# Editing a minibinder against a Bacillales glutaredoxin domain

The target was a glutaredoxin domain-containing protein from Bacillales, and the starting design was a helical minibinder of 94 residues.

Target: MKVQMLTKDGCPKCTQLKMFLEMGLGDKYKEDIEVIHKAEKPEKYDELVALHSLQTAPVLICGDEVLMNTDPMKAEEFLRTRLGK

Starting design: QRLKEELVDEVEEKLEEHDFDVTEAHKAQVREWVSELLEQIRELKKEFKSSDDKDAVKSAAFDVYDELEKDVSDPDGRIILMAVFYVVLRRLMN

The predicted pose of the binder on its target:
């Protein structure tokens, strides 16, 4: 999976992004996104937080590129331009 | 009406699927926005009915959504509005 999504519980913006990916984008990128939930994969989550100096959730990561502002239109642009679809 | 109730139920179901705690206040908000978006998108479809261009109706509908979102700063409210918009849009545009 080419894109990583860092997410966690109790995070309204995380909920919004997940719903947008499903309802707004029709799960177009579902097979392209590895979901890294803090409660399920805490070591990988913390590793990526440290690696990219992350301060918030959710975050989309593609290689060395990080999207911290995951408003729906910015998330769509990030995914489309980096995945070529 | 029966369509409104079907859409309200569908929106509440989607919110629950995403672990959203749907309160009575949330249910009231769903009903208000379902009613408003049904009316506005139907009016848009009438304005474009002599055209087969569904993209024009969708574009205008997104403008309605953007205007409503400007007045919603609450994160839960934004989630609810998004769910309502996509449920209603999908039903009216298929």
């Amino acid at each position: 999976m080419k894109v990583q999504m860092l997410t966690k519980d109790g995070c309204p913006k995380c909920t919004q992004l997940k719903m947008f990916l499903e309802m707004g984008l029709g799960d177009k990128y579902k097979e392209d996104i590895e979901v890294i939930h803090k409660a399920e994969k805490p070591e990988k989550y913390d590793e990526l937080v440290a690696l990219h100096s992350l301060q918030t959730a959710p975050v989309l990561i593609c290689g060395d590129e990080v999207l911290m502002n995951t408003d729906p239109m910015k998330a769509e642009e990030f995914l489309r331009t980096r995945l070529g679809k | 009406q029966r369509l409104k109730e079907e859409l309200v139920d569908e929106v509440e179901e989607k919110l629950e699927e995403h672990d959203f705690d749907v309160t009575e206040a949330h249910k009231a908000q769903v009903r208000e926005w379902v009613s408003e978006l049904l009316e506005q998108i139907r009016e848009l479809k009438k304005e474009f009915k002599s055209s087969d261009d569904k993209d024009a109706v969708k574009s205008a509908a997104f403008d309605v959504y953007d205007e409503l979102e400007k007045d919603v700063s609450d994160p839960d409210g934004r989630i609810i509005l998004m769910a309502v918009f996509y449920v209603v849009l999908r039903r009216l545009m298929n």

All structures and effects on binding here were computed, not measured in an experiment.

Binder helices 1 and 4 lay against a largely helical patch of the target. From helix 4, I79, M82, A83 and Y86 covered a stretch that included target Q16, M19, F20 and M23. From helix 1, L15 touched target M19, while K14 and H18 met target E22. Each mutant was built on the best design so far, the incumbent, and compared with it.

## 1. D71R

Binder D71, in helix 3, had no steady contact with the target. With D71R, the binder was predicted to grip about the same. Arginine found no partner either, which probably explains why reversing the charge mattered so little.

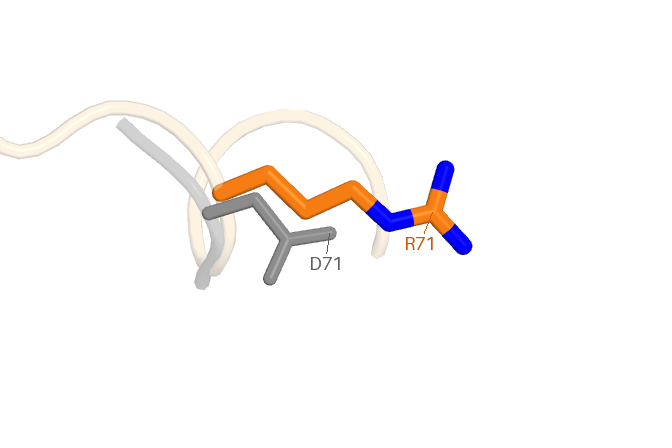
Binder D71R, with the old side chain gray and the new one orange; target residues, blue in these close-ups, are too distant to appear. These views use one predicted model apiece and draw its polar contacts as dashes; the text follows the consensus of the predictions, so the two can differ.

## 2. K14W

Binder K14, in helix 1, formed a salt bridge with target E22. K14W raised predicted binding and made the new incumbent. Tryptophan hydrogen-bonded to E22 and lay against target M19 and M23, plausibly because its broad ring suits flexible, greasy methionines. The pose also shifted, bringing binder D55 onto target M73 and binder F62 onto target P72, so the gain may not have been purely local.

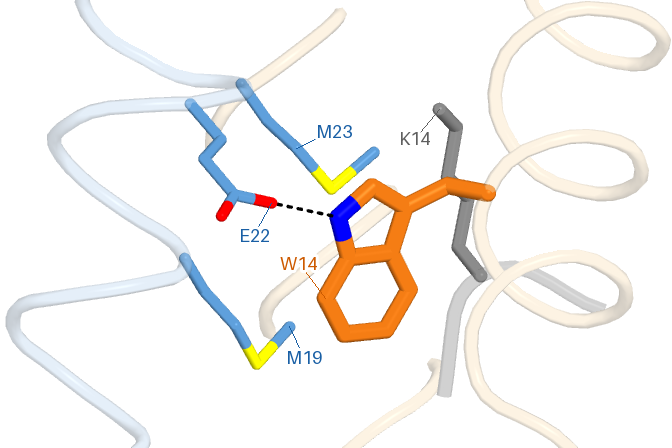
Binder K14W beside target M19, E22 and M23.

## 3. Y86L

Binder Y86, in helix 4, touched target M19, F20, M23, G24 and P72. Introducing Y86L compromised the predicted affinity. Leucine kept these contacts except for P72, suggesting that the site favors the reach and flat face of a ring.

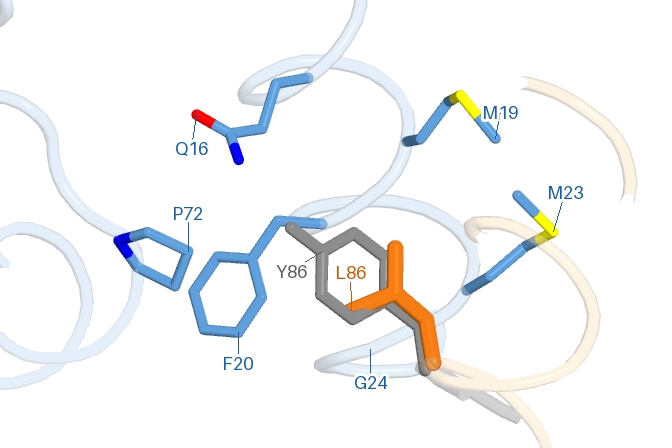
Binder Y86L among target M19, F20, M23, G24 and P72.

## 4. R90N

Binder R90, in helix 4, hydrogen-bonded to the backbone of target M23 and rested on G24, L25 and G26. With R90N, the modelled grip was far worse. No reliable pose emerged, and asparagine was probably too short to reach that backbone.

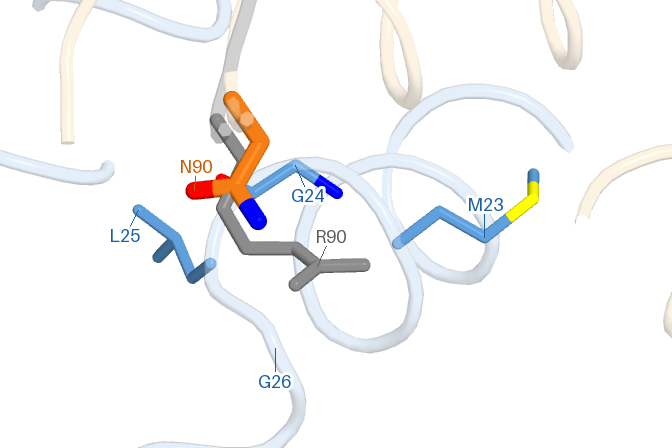
Binder R90N near target M23, G24, L25 and G26.

## 5. F62V

Binder F62, in helix 3, sat against target P72 and M73. F62V sent predicted binding far below the incumbent's. The complex could not be modelled with confidence. Proline and methionine both pair well with aromatic faces, which a small, branched valine cannot offer.

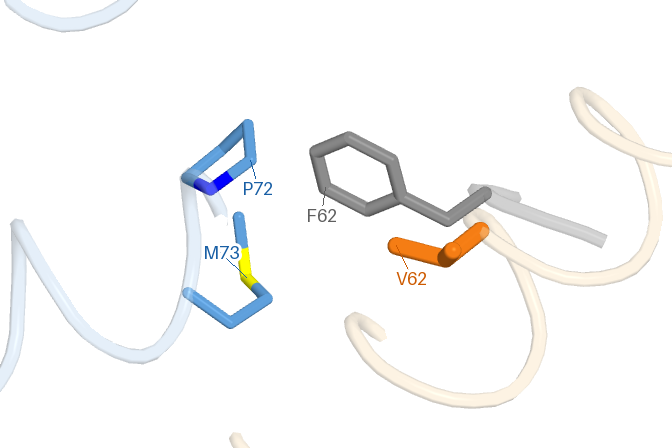
Binder F62V next to target P72 and M73.

## 6. R90Q

This edit returned to binder R90 and its hold on the backbone of target M23. Computed affinity was severely compromised by R90Q, and the pose was again uncertain. Glutamine is longer than asparagine, but apparently could not replace arginine's reach or its charged, hydrogen-bonding tip.

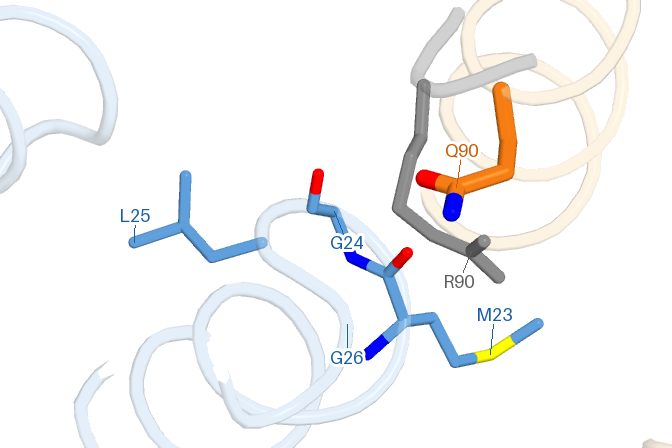
Binder R90Q near target M23, G24, L25 and G26.

## 7. F62Y

This edit added a hydroxyl to binder F62, the ring on target P72 and M73. With F62Y, the binder was expected to grip less well. Tyrosine kept both contacts, but binder A83 lost touch with target M23. The polar hydroxyl may have disturbed the fit in these nonpolar surroundings.

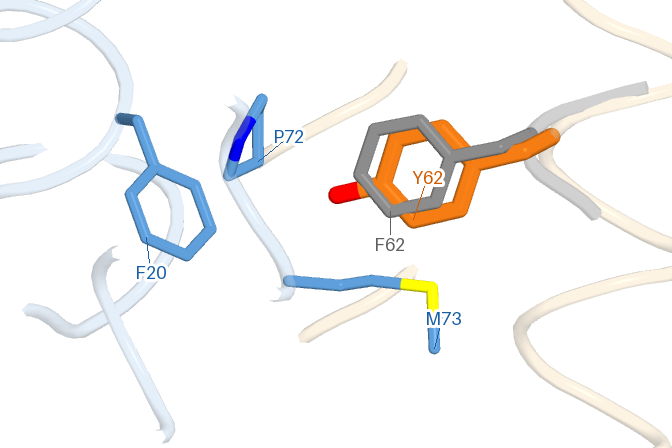
Binder F62Y with target F20, P72 and M73.

## 8. M82V

Binder M82, in helix 4, lay across target Q16 and M19. Predicted binding fell steeply with M82V, leaving no trustworthy pose. Valine is shorter and less comfortable in a helix, and either could have contributed.

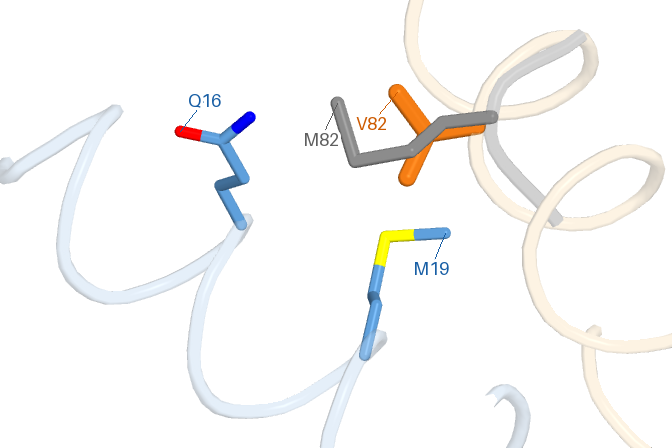
Binder M82V, laid onto the earlier pose, with target Q16 and M19.

## 9. A83I

Binder A83, in helix 4, touched target M23. A83I gave a much poorer predicted affinity, with no convincing placement on the target. Alanine's methyl group may already have filled the available space.

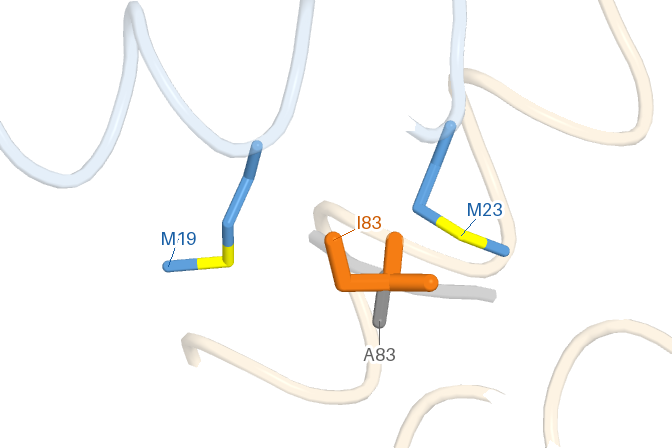
Binder A83I facing target M19 and M23.

## 10. A83E

Here an acid replaced binder A83 where it met target M23. With A83E, the computed grip was far weaker and the pose unresolved. Glutamate probably brought both excess bulk and an unwelcome charge to a hydrophobic spot.

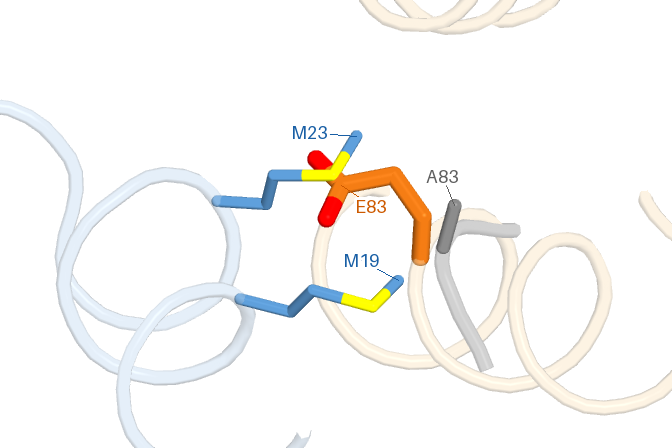
Binder A83E, laid onto the earlier pose, with target M19 and M23.

## 11. F62L

Leucine took the place of binder F62 over target P72 and M73. F62L left predicted binding far below the incumbent's, without a dependable pose. As with valine, hydrophobicity alone seemed insufficient, and only aromatic residues had preserved the pose here.

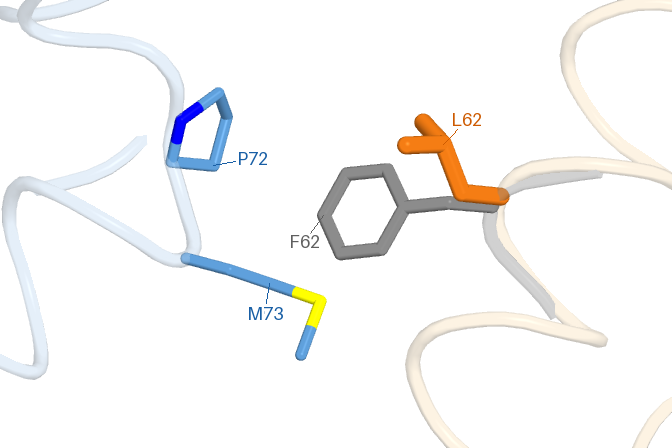
Binder F62L, laid onto the earlier pose, with target P72 and M73.

## 12. K54R

Binder K54, in helix 3, made no lasting target contact. K54R improved the predicted affinity and was carried forward. Arginine made no steady contact either, but binder K58, a turn away, gained a salt bridge with target E76. The benefit may have been indirect, though the contacts do not show how it arose.

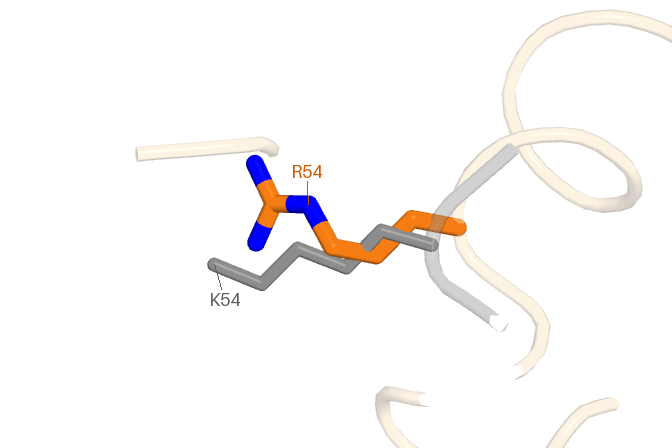
Binder K54R, with no target residue close enough to draw.

## 13. W14Y

Binder W14 covered target M19 and M23 and hydrogen-bonded to E22. With W14Y, the binder was modelled to hold the target less well. Tyrosine kept those contacts, but binder K58 lost its bridge to target E76 and binder A83 left target M23. The smaller ring may have seated the binder differently.

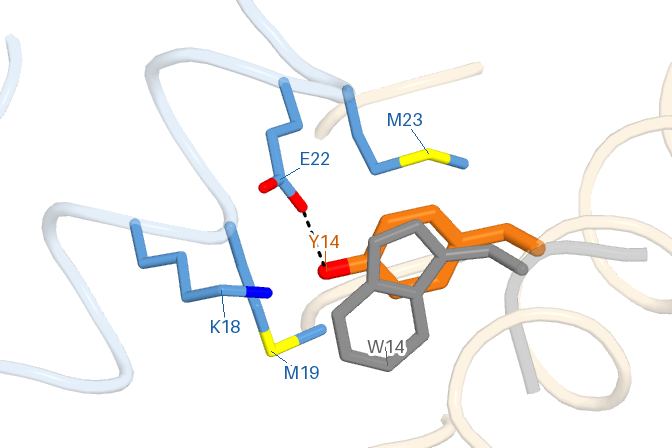
Binder W14Y beside target K18, M19, E22 and M23.

## 14. A83L

This edit enlarged binder A83, still against target M23, to leucine. Predicted binding dropped sharply with A83L. Leucine did touch M23, but binder Y86 no longer did, and binder D55 and K58 lost their respective contacts with target M73 and E76. Every larger residue tried here had fared much worse, pointing to a lack of room.

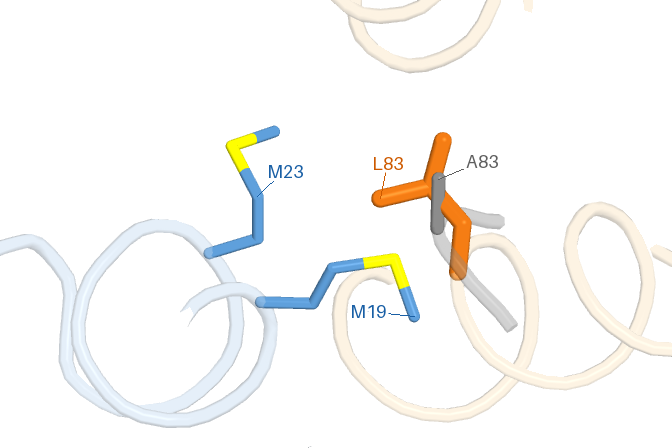
Binder A83L facing target M19 and M23.

## 15. Y86F

In the current incumbent, binder Y86 touched target M19, F20, M23 and G24. Y86F gave a better computed affinity and became the incumbent. Phenylalanine kept those contacts and also reached target P72. Taken with Y86L, this suggested that the hydrophobic site favored a ring, preferably without a hydroxyl.

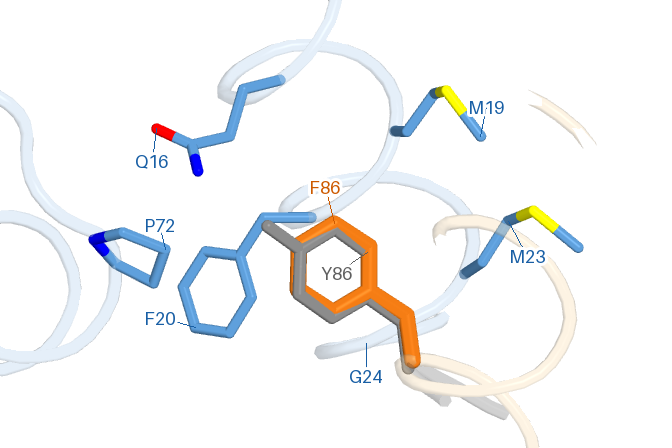
Binder Y86F among target M19, F20, M23, G24 and P72.

## 16. H18Y

Binder H18, in helix 1, by now only grazed target K18 and E22. With H18Y, the predicted grip tightened, and the edit was kept. Tyrosine lay against target K18, M19 and M23 and hydrogen-bonded to E22. Binder W14 gave up M19 and its own hydrogen bond, resting against E22 instead. A ring with a polar tip seemed well suited to this border between greasy and charged surface.

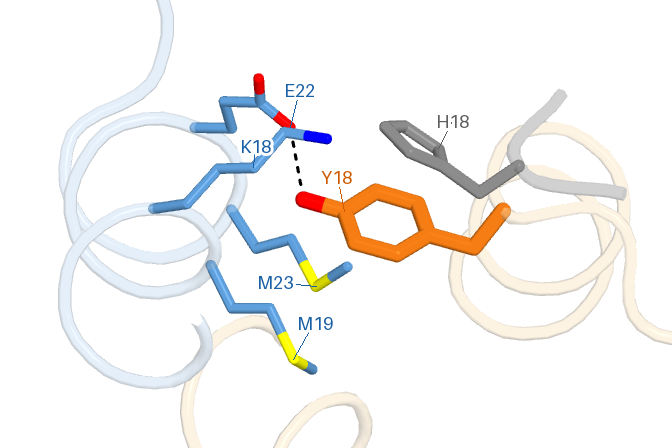
Binder H18Y beside target K18, M19, E22 and M23.

## 17. R90K

Binder R90 still bonded to the backbone of target M23 and touched G24 and L25. R90K lowered predicted binding greatly. Lysine made no steady target contact, and binder K58 lost target M73 and E76. Positive charge alone was apparently not enough; all the replacements tried lacked arginine's flat guanidinium group.

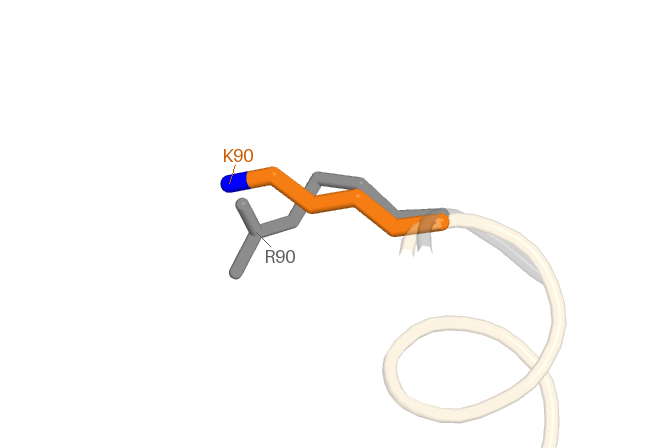
Binder R90K, with the old binder laid onto the new pose and no target residue close enough to draw.

## 18. Y18R

Binder Y18 touched target K18, M19 and M23 and hydrogen-bonded to E22. Introducing Y18R weakened the expected affinity. Arginine formed a salt bridge with E22, but lost the methionine contacts and sat near the positive target K18. Lost packing and repulsion probably outweighed the new ion pair.

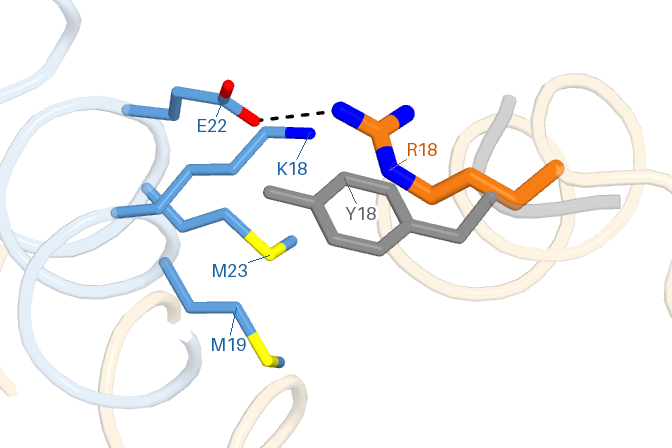
Binder Y18R beside target K18, M19, E22 and M23.

## 19. K58M

Binder K58, in helix 3, leaned on target M73 and formed a salt bridge with E76. With K58M, the predicted grip was about the same, so the incumbent stayed. Methionine kept M73 without the bridge. Either the ion pair contributed little, which would make it a poor explanation for earlier outcomes, or better packing offset its loss.

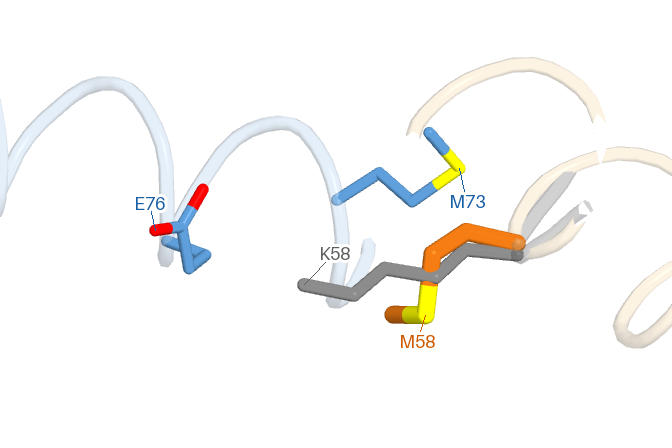
Binder K58M next to target M73 and E76.

## What this target wants from a binder

The best design carried K14W, H18Y, K54R and Y86F. It was predicted to bind far better than the start, with a confidently modelled interface.

Final design: QRLKEELVDEVEEWLEEYDFDVTEAHKAQVREWVSELLEQIRELKKEFKSSDDRDAVKSAAFDVYDELEKDVSDPDGRIILMAVFFVVLRRLMN

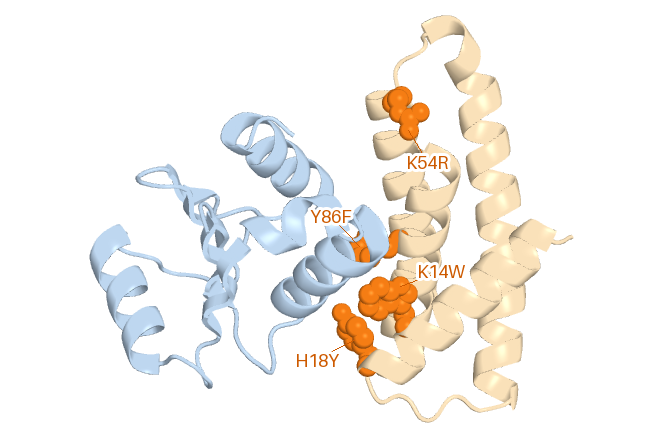
The final complex, with the target pale blue, the binder pale orange and the changed side chains as orange spheres.

The predictions favor aromatic cover for the target's hydrophobic surface around M19, F20, M23, P72 and M73. Plain phenylalanine did best at binder positions 62 and 86. Beside target E22, rings with a polar group did best: tryptophan at binder position 14 and tyrosine at 18.

They also favor a long methionine at binder position 82, a small alanine at 83 against target M23, and arginine at 90 to reach that residue's backbone. Arginine was preferred at binder position 54 for unclear reasons, while 58 accepted lysine or methionine.

The changes to avoid, by these predictions, are aliphatic residues or added hydroxyls at binder positions 62 and 86, valine at 82, extra bulk at 83, replacing R90, and trading ring packing for a salt bridge to target E22.